# A minibinder against an antibiotic biosynthesis monooxygenase

An arginine on a loop, flanked by aspartates, marks the binding site on this antibiotic biosynthesis monooxygenase from Streptosporangiales. All structures and outcomes described here are computed, not measured.

Target sequence: MSRARVLVHHRVPDGRPDAVETAYRSAVRGLAGVPGLLGTELLDVPGDPAARVLLMDWTSAEHYRAWEERHRAAGHPSPLRPFQDRDRPGGHHHLFVLAAEYPAALPEDKEIPIP

Starting design, a 94-residue minibinder: GRATAEAVRRFLDFYDYLSDRGFSNREIARLVAEAFSEEELRLLARFLRRLGPSPREPRDGLADRVVRAFYDHEKEPGFRERVAEALREAAARD

The two are predicted to dock like this:
């Protein structure tokens, strides 16, 4: 099974600059121990102060789909859902599956990081 | 009244189902326009207007206006609680 990445675009509502981050912190409390979840990040978008991107890293698309089904069946929408950018041109919710990678790993014996 | 309460509850179930599956506002509005009558959409629009100010959409259809208003309001803290309260008030007025 190939690793999967989920990107979900969000927008910060006018007058509430911390709303998406607050919702993110609440959402991640429900993610502890989720099978196949490798991590999440909330990203700023340079040049767009209202844009936020949730990045989820999954062992596989199947793990993500299983979680999504359990989450929906439990009837508890994510605290982030109201902030999804559902007007975004090109879409706001994207699932990617790893097709190829180049691991540019640093040598384990690297000692001096600054040139 | 009762018709408004039924329209709002049906819309919430429909909207929540589509929102949970990642549908865009445009897609949701198209599906709402197919699933809800013009009369239901007018009841929904009136109900949402009572919850507070929302962006004006003079060129949009009723389904687009309903979905847009819901999308804007659901970002507000306590929105679902206010909806529940307003439904109780609408039921009591009949």
């Amino acid at each position: 099974m190939s690793r999967a990445r989920v990107l979900v675009h969000h927008r910060v509502p006018d007058g509430r600059p911390d709303a998406v981050e607050t919702a993110y912190r609440s959402a991640v409390r429900g993610l502890a121990g989720v099978p196949g979840l490798l991590g999440t990040e909330l990203l700023d978008v340079p040049g767009d102060p209202a844009a936020r991107v949730l990045l989820m890293d999954w062992t596989s698309a199947e793990h993500y789909r299983a979680w999504e089904e359990r989450h929906r069946a439990a009837g508890h929408p994510s605290p982030l859902r109201p902030f999804q950018d559902r007007d975004r041109p090109g879409g706001h919710h994207h699932l990617f599956v790893l097709a190829a990678e180049y691991p540019a790993a640093l040598p384990e014996d690297k000692e001096i990081p600054i040139p | 009244g009762r018709a408004t309460a039924e329209a709002v509850r049906r819309f919430l179930d429909f909207y929540d189902y589509l929102s949970d599956r990642g549908f865009s506002n445009r897609e949701i509005a198209r599906l709402v326009a197919e699933a809800f009558s013009e009369e239901e959409l007018r009841l929904l629009a009136r109900f949402l207007r009572r919850l507070g100010p929302s962006p004006r959409e003079p060129r949009d259809g009723l389904a687009d206006r309903v979905v847009r208003a819901f999308y804007d309001h659901e970002k507000e803290p306590g929105f679902r609680e206010r909806v529940a309260e307003a439904l109780r008030e609408a039921a009591a007025r009949d």

That arginine is the target's Arg86, met by the binder's Tyr15, Asn25, Tyr71 and Glu74. Each variant mutates the binder, starting from the best design so far, and is compared with that design.

## Around the target's Arg86 loop

The first variant combines Ser19Tyr, Phe23Arg and Arg68Tyr. Ser19 in helix 1 rests against target Arg81, loop residue Phe23 grazes target Arg86 and His92, and Arg68 in helix 4 forms a salt bridge with target Asp87. The calculation disfavors the variant and finds no reliable pose. Crowding at 19, added positive charge near arginines or removal of the bridge could each contribute.

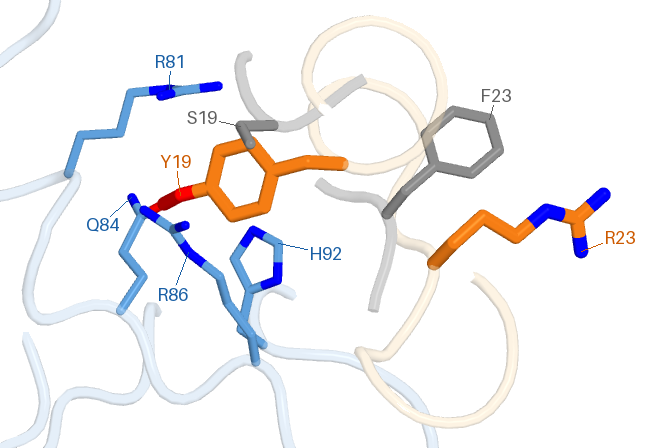
Ser19Tyr and Phe23Arg, with old side chains gray, new ones orange, and target Arg81, Gln84, Arg86 and His92 blue. These views use one predicted model apiece and draw its polar contacts as dashes; the text follows the consensus of the predictions, so the two can differ.

Next come Asn25Glu and Lys75Trp. Asn25 in helix 2 hydrogen-bonds to target Arg86 and Asp87, while loop residue Lys75 bonds to target Arg16 and Pro82 and leans on Phe83. The pair is strongly disfavored, and its placement is uncertain. Glutamate may repel target Asp87, though tryptophan's bulk could also matter.

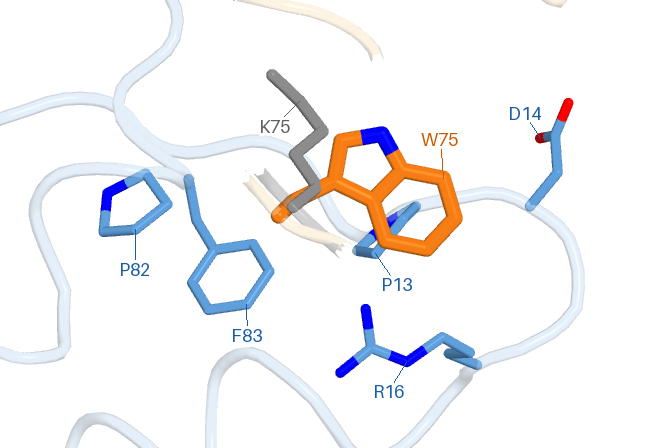
Lys75Trp overlaid on the earlier pose, near target Arg16, Pro82 and Phe83.

Lys75Pro alone replaces the same lysine beside target Arg16, Pro82 and Phe83. It is favored by the calculation and carried forward. Proline loses the bond to target Pro82, keeps the backbone hydrogen bond to Arg16 and nestles against Pro13 and Phe83. Binder Ser19 now touches target Arg86, and binder Tyr71 trades bonding to target Gln84 for Arg11. The rigid, nonpolar ring plausibly suits this hydrophobic patch and steadies the loop.

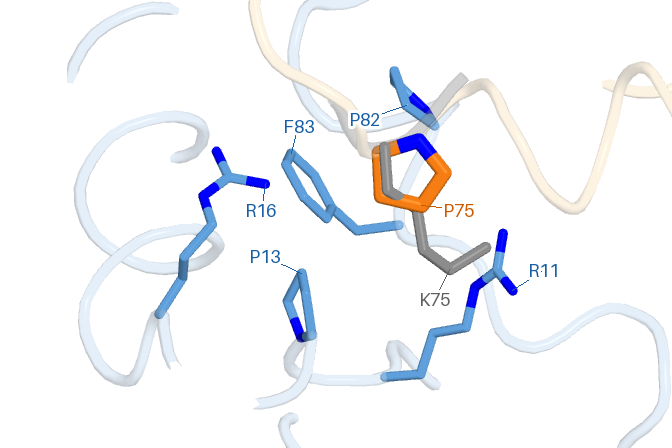
Lys75Pro among target Pro13, Arg16, Pro82 and Phe83.

## Helices 1 and 4 and their neighbors

Arg21Tyr and Ile28Pro change a helix 1 arginine, which touches target Glu68 and Arg72 and pairs with Glu69, and a helix 2 isoleucine that skims target Arg86. The calculation strongly disfavors them. No dependable pose emerges, perhaps because proline disrupts the helix carrying binder Asn25.

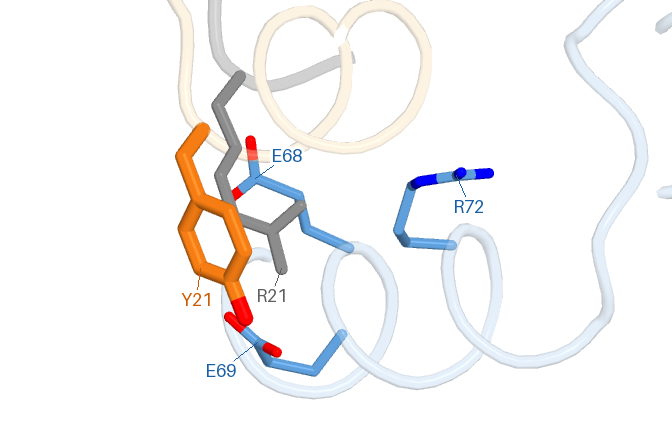
Arg21Tyr overlaid on the earlier pose, near target Glu68, Glu69 and Arg72.

Asp16Val comes with Tyr71Glu. Asp16 in helix 1 holds target Arg81 by a salt bridge and a backbone hydrogen bond; Tyr71 in helix 4 lies against target Arg11, Arg86 and Asp87. This variant is heavily disfavored and cannot be placed reliably. Losing either the acid or the aromatic ring could explain it.

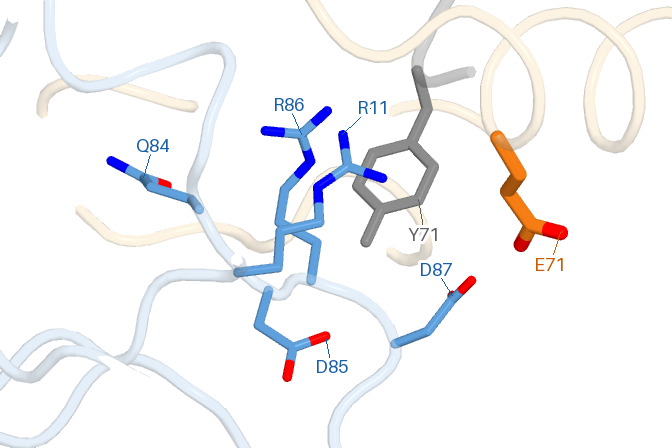
Tyr71Glu overlaid on the earlier pose, near target Arg11, Arg86 and Asp87.

Ser19Thr and Phe23Leu alter the serine touching target Arg81 and Arg86 and the phenylalanine at the rim. The calculation favors the pair, and both are kept. Threonine preserves serine's contacts, including a hydrogen bond to target Arg81, and leucine stays peripheral. Binder Tyr71 gains a hydrogen bond to target Asp85, while binder Arg21 loses its bridge to target Glu69. A subtle settling may be responsible, but neither mutation can be credited alone.

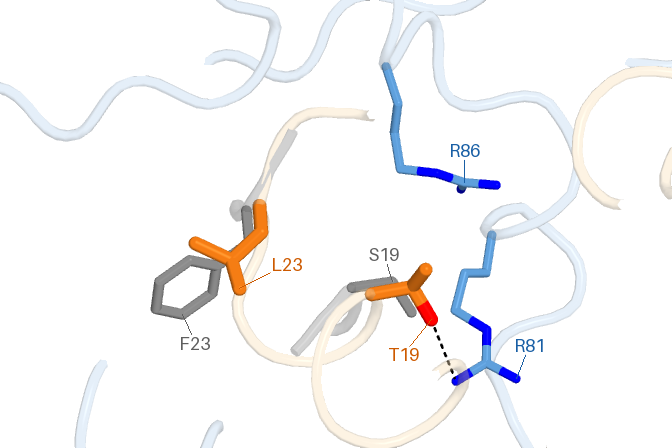
Ser19Thr and Phe23Leu beside target Arg81 and Arg86.

Another variant joins Asp16Ile, Gly22Tyr and Ser24Tyr. Asp16 pairs with target Arg81, while loop residues Gly22 and Ser24 only brush the area around target His92. It is strongly disfavored, with no trustworthy pose. Isoleucine cannot form the salt bridge, and the tyrosines may strain the loop.

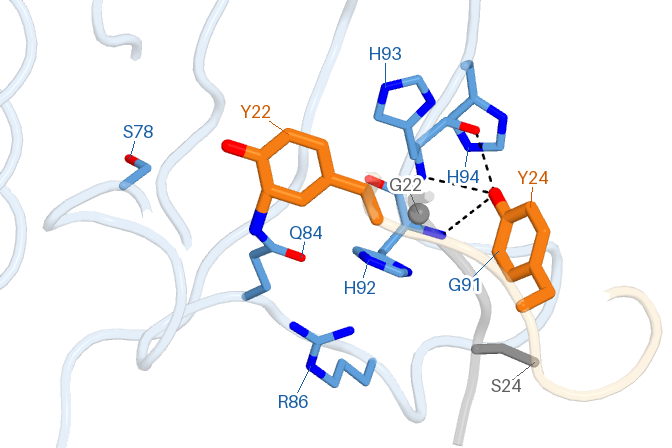
Gly22Tyr and Ser24Tyr near target Arg86, His92 and His93.

Asp16Phe, Tyr71His and Glu76Lys replace the partner of target Arg81, the ring against target Arg86, and a loop glutamate just reaching target Arg16. The calculation disfavors them by a wide margin and leaves the pose unresolved. Removing acids and adding lysine probably suits this arginine-rich surface poorly, and histidine lacks tyrosine's reach.

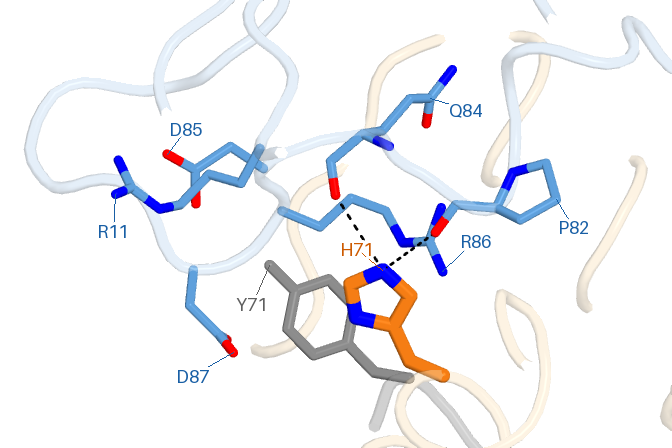
Tyr71His near target Arg11, Asp85, Arg86 and Asp87.

Thr19Asp and Tyr71Ile both change residues that lie against target Arg86. Together they are strongly disfavored, and no convincing pose appears. Aspartate might seem a natural partner for the arginines, but any attraction may be outweighed by burying a charge or losing tyrosine's ring and hydroxyl.

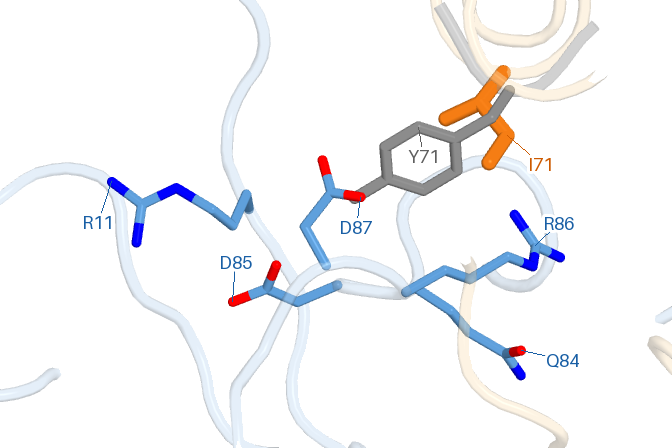
Tyr71Ile near target Arg11, Asp85, Arg86 and Asp87.

Asp16Glu lengthens the acid paired with target Arg81, and Glu76Tyr replaces the one grazing target Arg16. The calculation heavily disfavors the combination. Without a reliable pose, contacts offer no explanation, and the conservative mutation at 16 cannot be singled out.

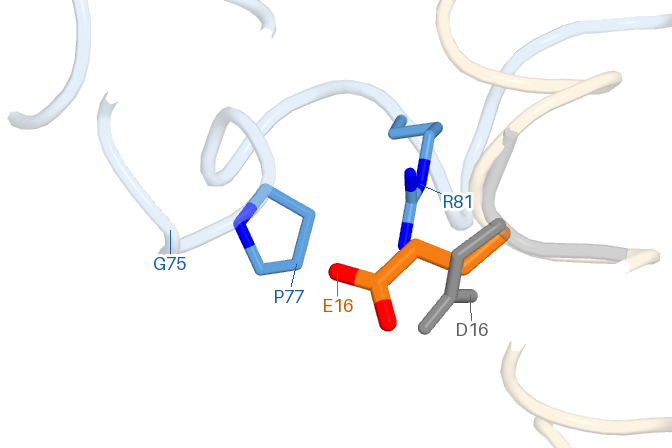
Asp16Glu overlaid on the earlier pose, near target Pro77 and Arg81.

Now consider Arg21Glu, Leu23Trp and Tyr71Phe. Arg21 sits against the like-charged target Arg72, Leu23 is peripheral, and Tyr71 hydrogen-bonds to target Arg11, Asp85 and the backbone of Arg86. The variant is strongly disfavored. Glu21 bridges to target Arg72 but approaches the negative Glu68, and Trp23 remains marginal. Phe71 still touches target Arg86 and Asp87 but makes no hydrogen bonds to the target, suggesting, without isolating it, a role for tyrosine's hydroxyl.

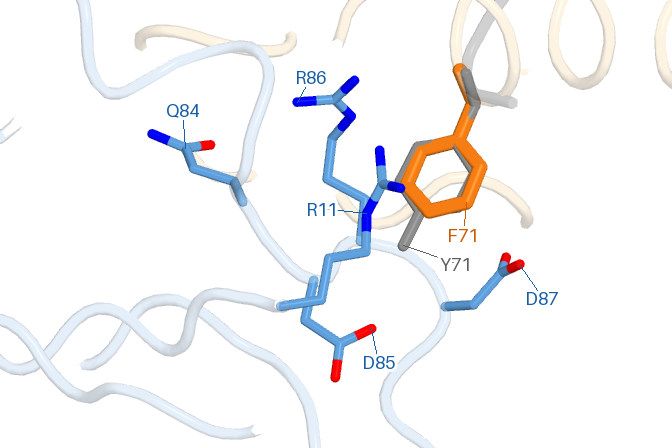
Tyr71Phe beside target Arg11, Asp85, Arg86 and Asp87.

Ile28Gln accompanies Glu74Asp. Ile28 hardly reaches the target, whereas Glu74 in helix 4 rests on target Pro82 and forms a salt bridge with Arg86. The calculation strongly disfavors the pair, giving no clear placement. The shorter acid may fall short of its partner, or glutamine may loosen the binder's own packing.

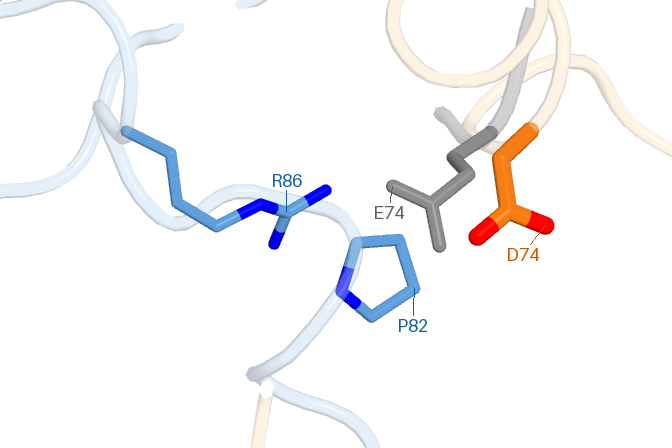
Glu74Asp overlaid on the earlier pose, near target Pro82 and Arg86.

## The flanks and outlying positions

Arg21Met and Arg68Lys replace the arginines facing target Arg72 and Asp87, respectively. This variant is favored and becomes the best design so far. Met21 lies along target Arg72, and Lys68 retains the salt bridge. Relief of charge repulsion at 21 is a plausible reason, although lysine may contribute.

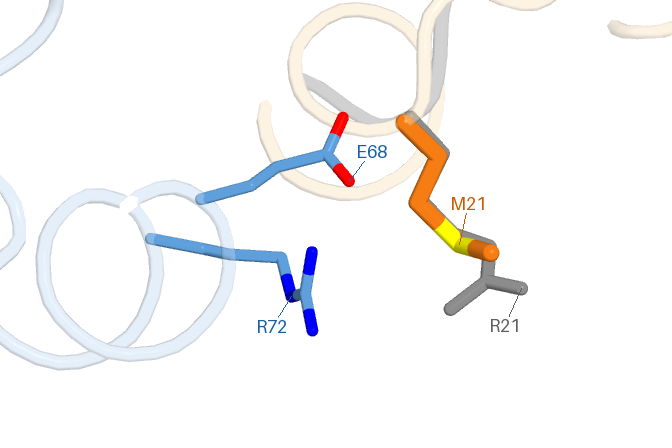
Arg21Met beside target Glu68 and Arg72.

Glu39Arg in helix 3 and Pro58Ile in a loop alter residues with no lasting target contact. They are heavily disfavored by the calculation, and the pose becomes uncertain. Interface contacts do not explain this; an effect on the binder's fold or overall charge is possible.

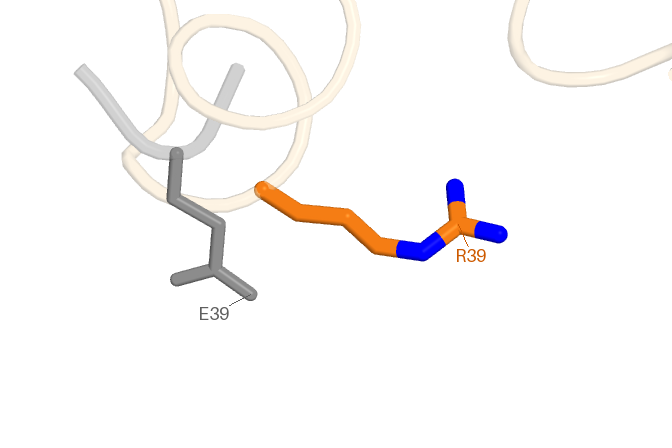
Glu39Arg overlaid on the earlier pose, with no target residue close enough to draw.

Thr19Ala, Pro53Phe and Phe70Val come together. Thr19 touches target Arg81 and Arg86, while Pro53 in a loop and Phe70 in helix 4 make no consistent target contact. The calculation favors the set, so all three carry forward. Alanine keeps threonine's packing, and the other two stay out of contact. Binder Arg59 gains a salt bridge to target Asp87, though binder Glu57 also nears that acid. A shifted loop may help, but the responsible mutation is unknown.

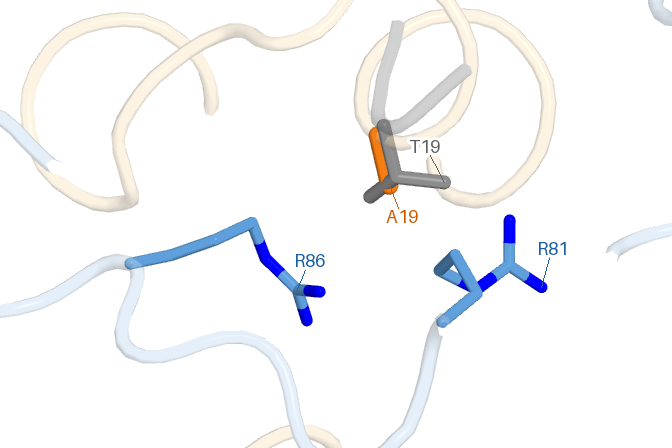
Thr19Ala beside target Arg81 and Arg86.

## Facing the target's Asp85 and Arg81

Tyr71Arg alone replaces the ring that lies against target Arg11, Arg86 and Asp87 and bonds to Asp85. It is strongly disfavored. Arg71 makes only a salt bridge to target Asp87, while binder Arg59 and Lys68 lose theirs. A new charge pair apparently cannot replace tyrosine's packing and hydrogen bonds, and may displace existing partners.

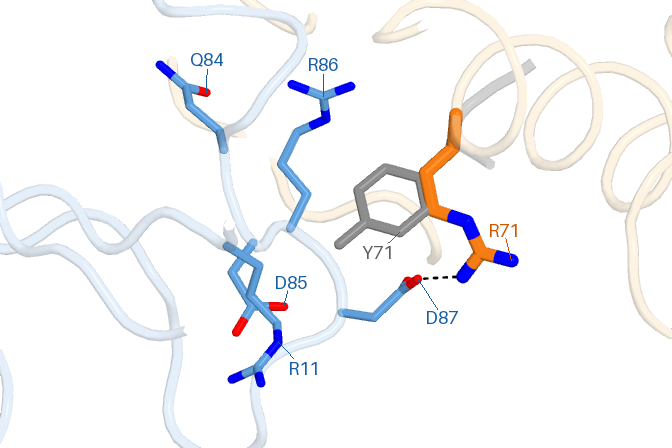
Tyr71Arg near target Arg11, Asp85, Arg86 and Asp87.

Met21Gln and Tyr71Thr change the methionine on target Arg72 and that same tyrosine. The calculation disfavors them sharply. Gln21 maintains its contact, but Thr71 scarcely reaches target Arg86, making the missing tyrosine the likelier cause.

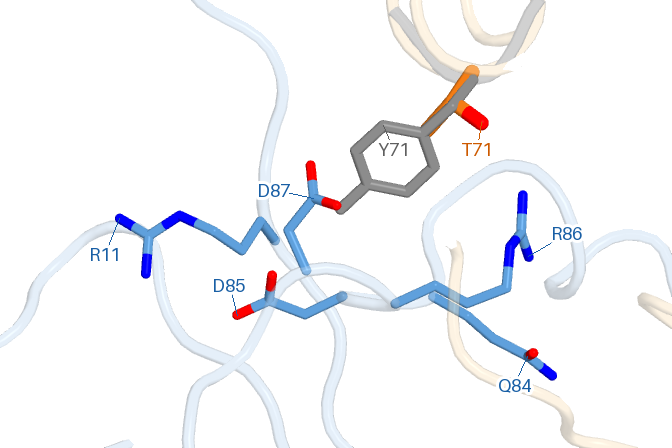
Tyr71Thr near target Arg11, Asp85, Arg86 and Asp87.

Asp16Glu, Asp20Tyr and Ser24Glu alter the helix 1 acids paired with target Arg81 and the serine brushing target Arg86 and His92. The calculation shows no real preference, so the variant is not adopted. Glu16 keeps its salt bridge and touches target Pro77 but loses the backbone hydrogen bond. Tyr20 exchanges its bridge for packing against target His71, Arg72 and Pro77 and bonds to the backbones of His76 and Ser78. Glu24 bonds to target His92, and binder Glu74 now also pairs with target Arg81. Gains and losses may simply cancel.

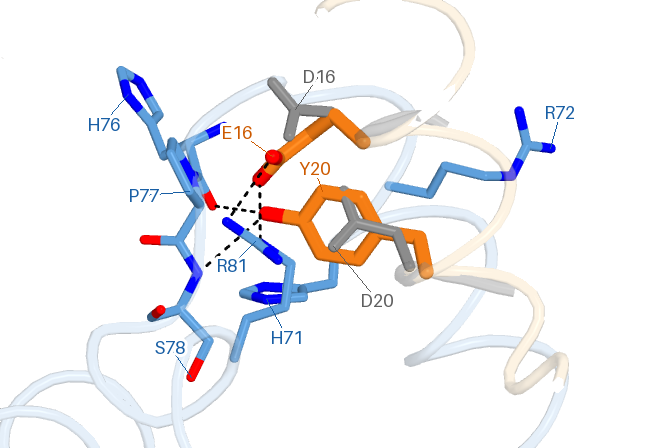
Asp20Tyr and Asp16Glu near target His71, Arg72, Pro77 and Arg81.

## The whole interface

The overall best design carries Ser19Ala, Arg21Met, Phe23Leu, Pro53Phe, Arg68Lys, Phe70Val and Lys75Pro. The calculation strongly favors it over the start, and its interface is predicted with confidence.

Final sequence: GRATAEAVRRFLDFYDYLADMGLSNREIARLVAEAFSEEELRLLARFLRRLGFSPREPRDGLADRVVKAVYDHEPEPGFRERVAEALREAAARD

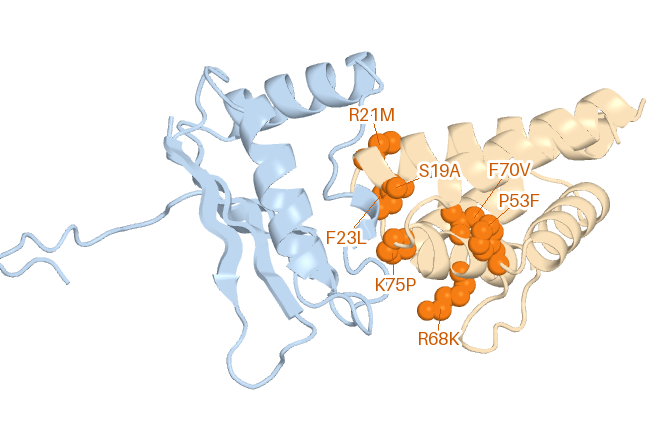
The final complex, with the target pale blue, the binder pale orange and side chains that differ from the start as orange spheres.

The predictions favor a binder that surrounds target Arg86 with its own Tyr15, Asn25, Tyr71 and Glu74. Evidence is strongest for tyrosine at 71, which offers both a ring and a hydroxyl: every variant replacing it is strongly disfavored. Proline at 75, against target Phe83, is the only improvement isolated by a single mutation.

The favored designs also keep acids at 16 and 20 for target Arg81, although 20 accepts tyrosine in one combination. They place a small neutral residue at 19 and a positive one at 68 near target Asp87, and the best has uncharged methionine at 21 beside target Arg72. With less certainty, since these mutations come in groups, the predictions argue against removing the acid at 16, adding bulk or charge at 19, putting an acid at 25, shortening Glu74 or introducing proline into helix 2.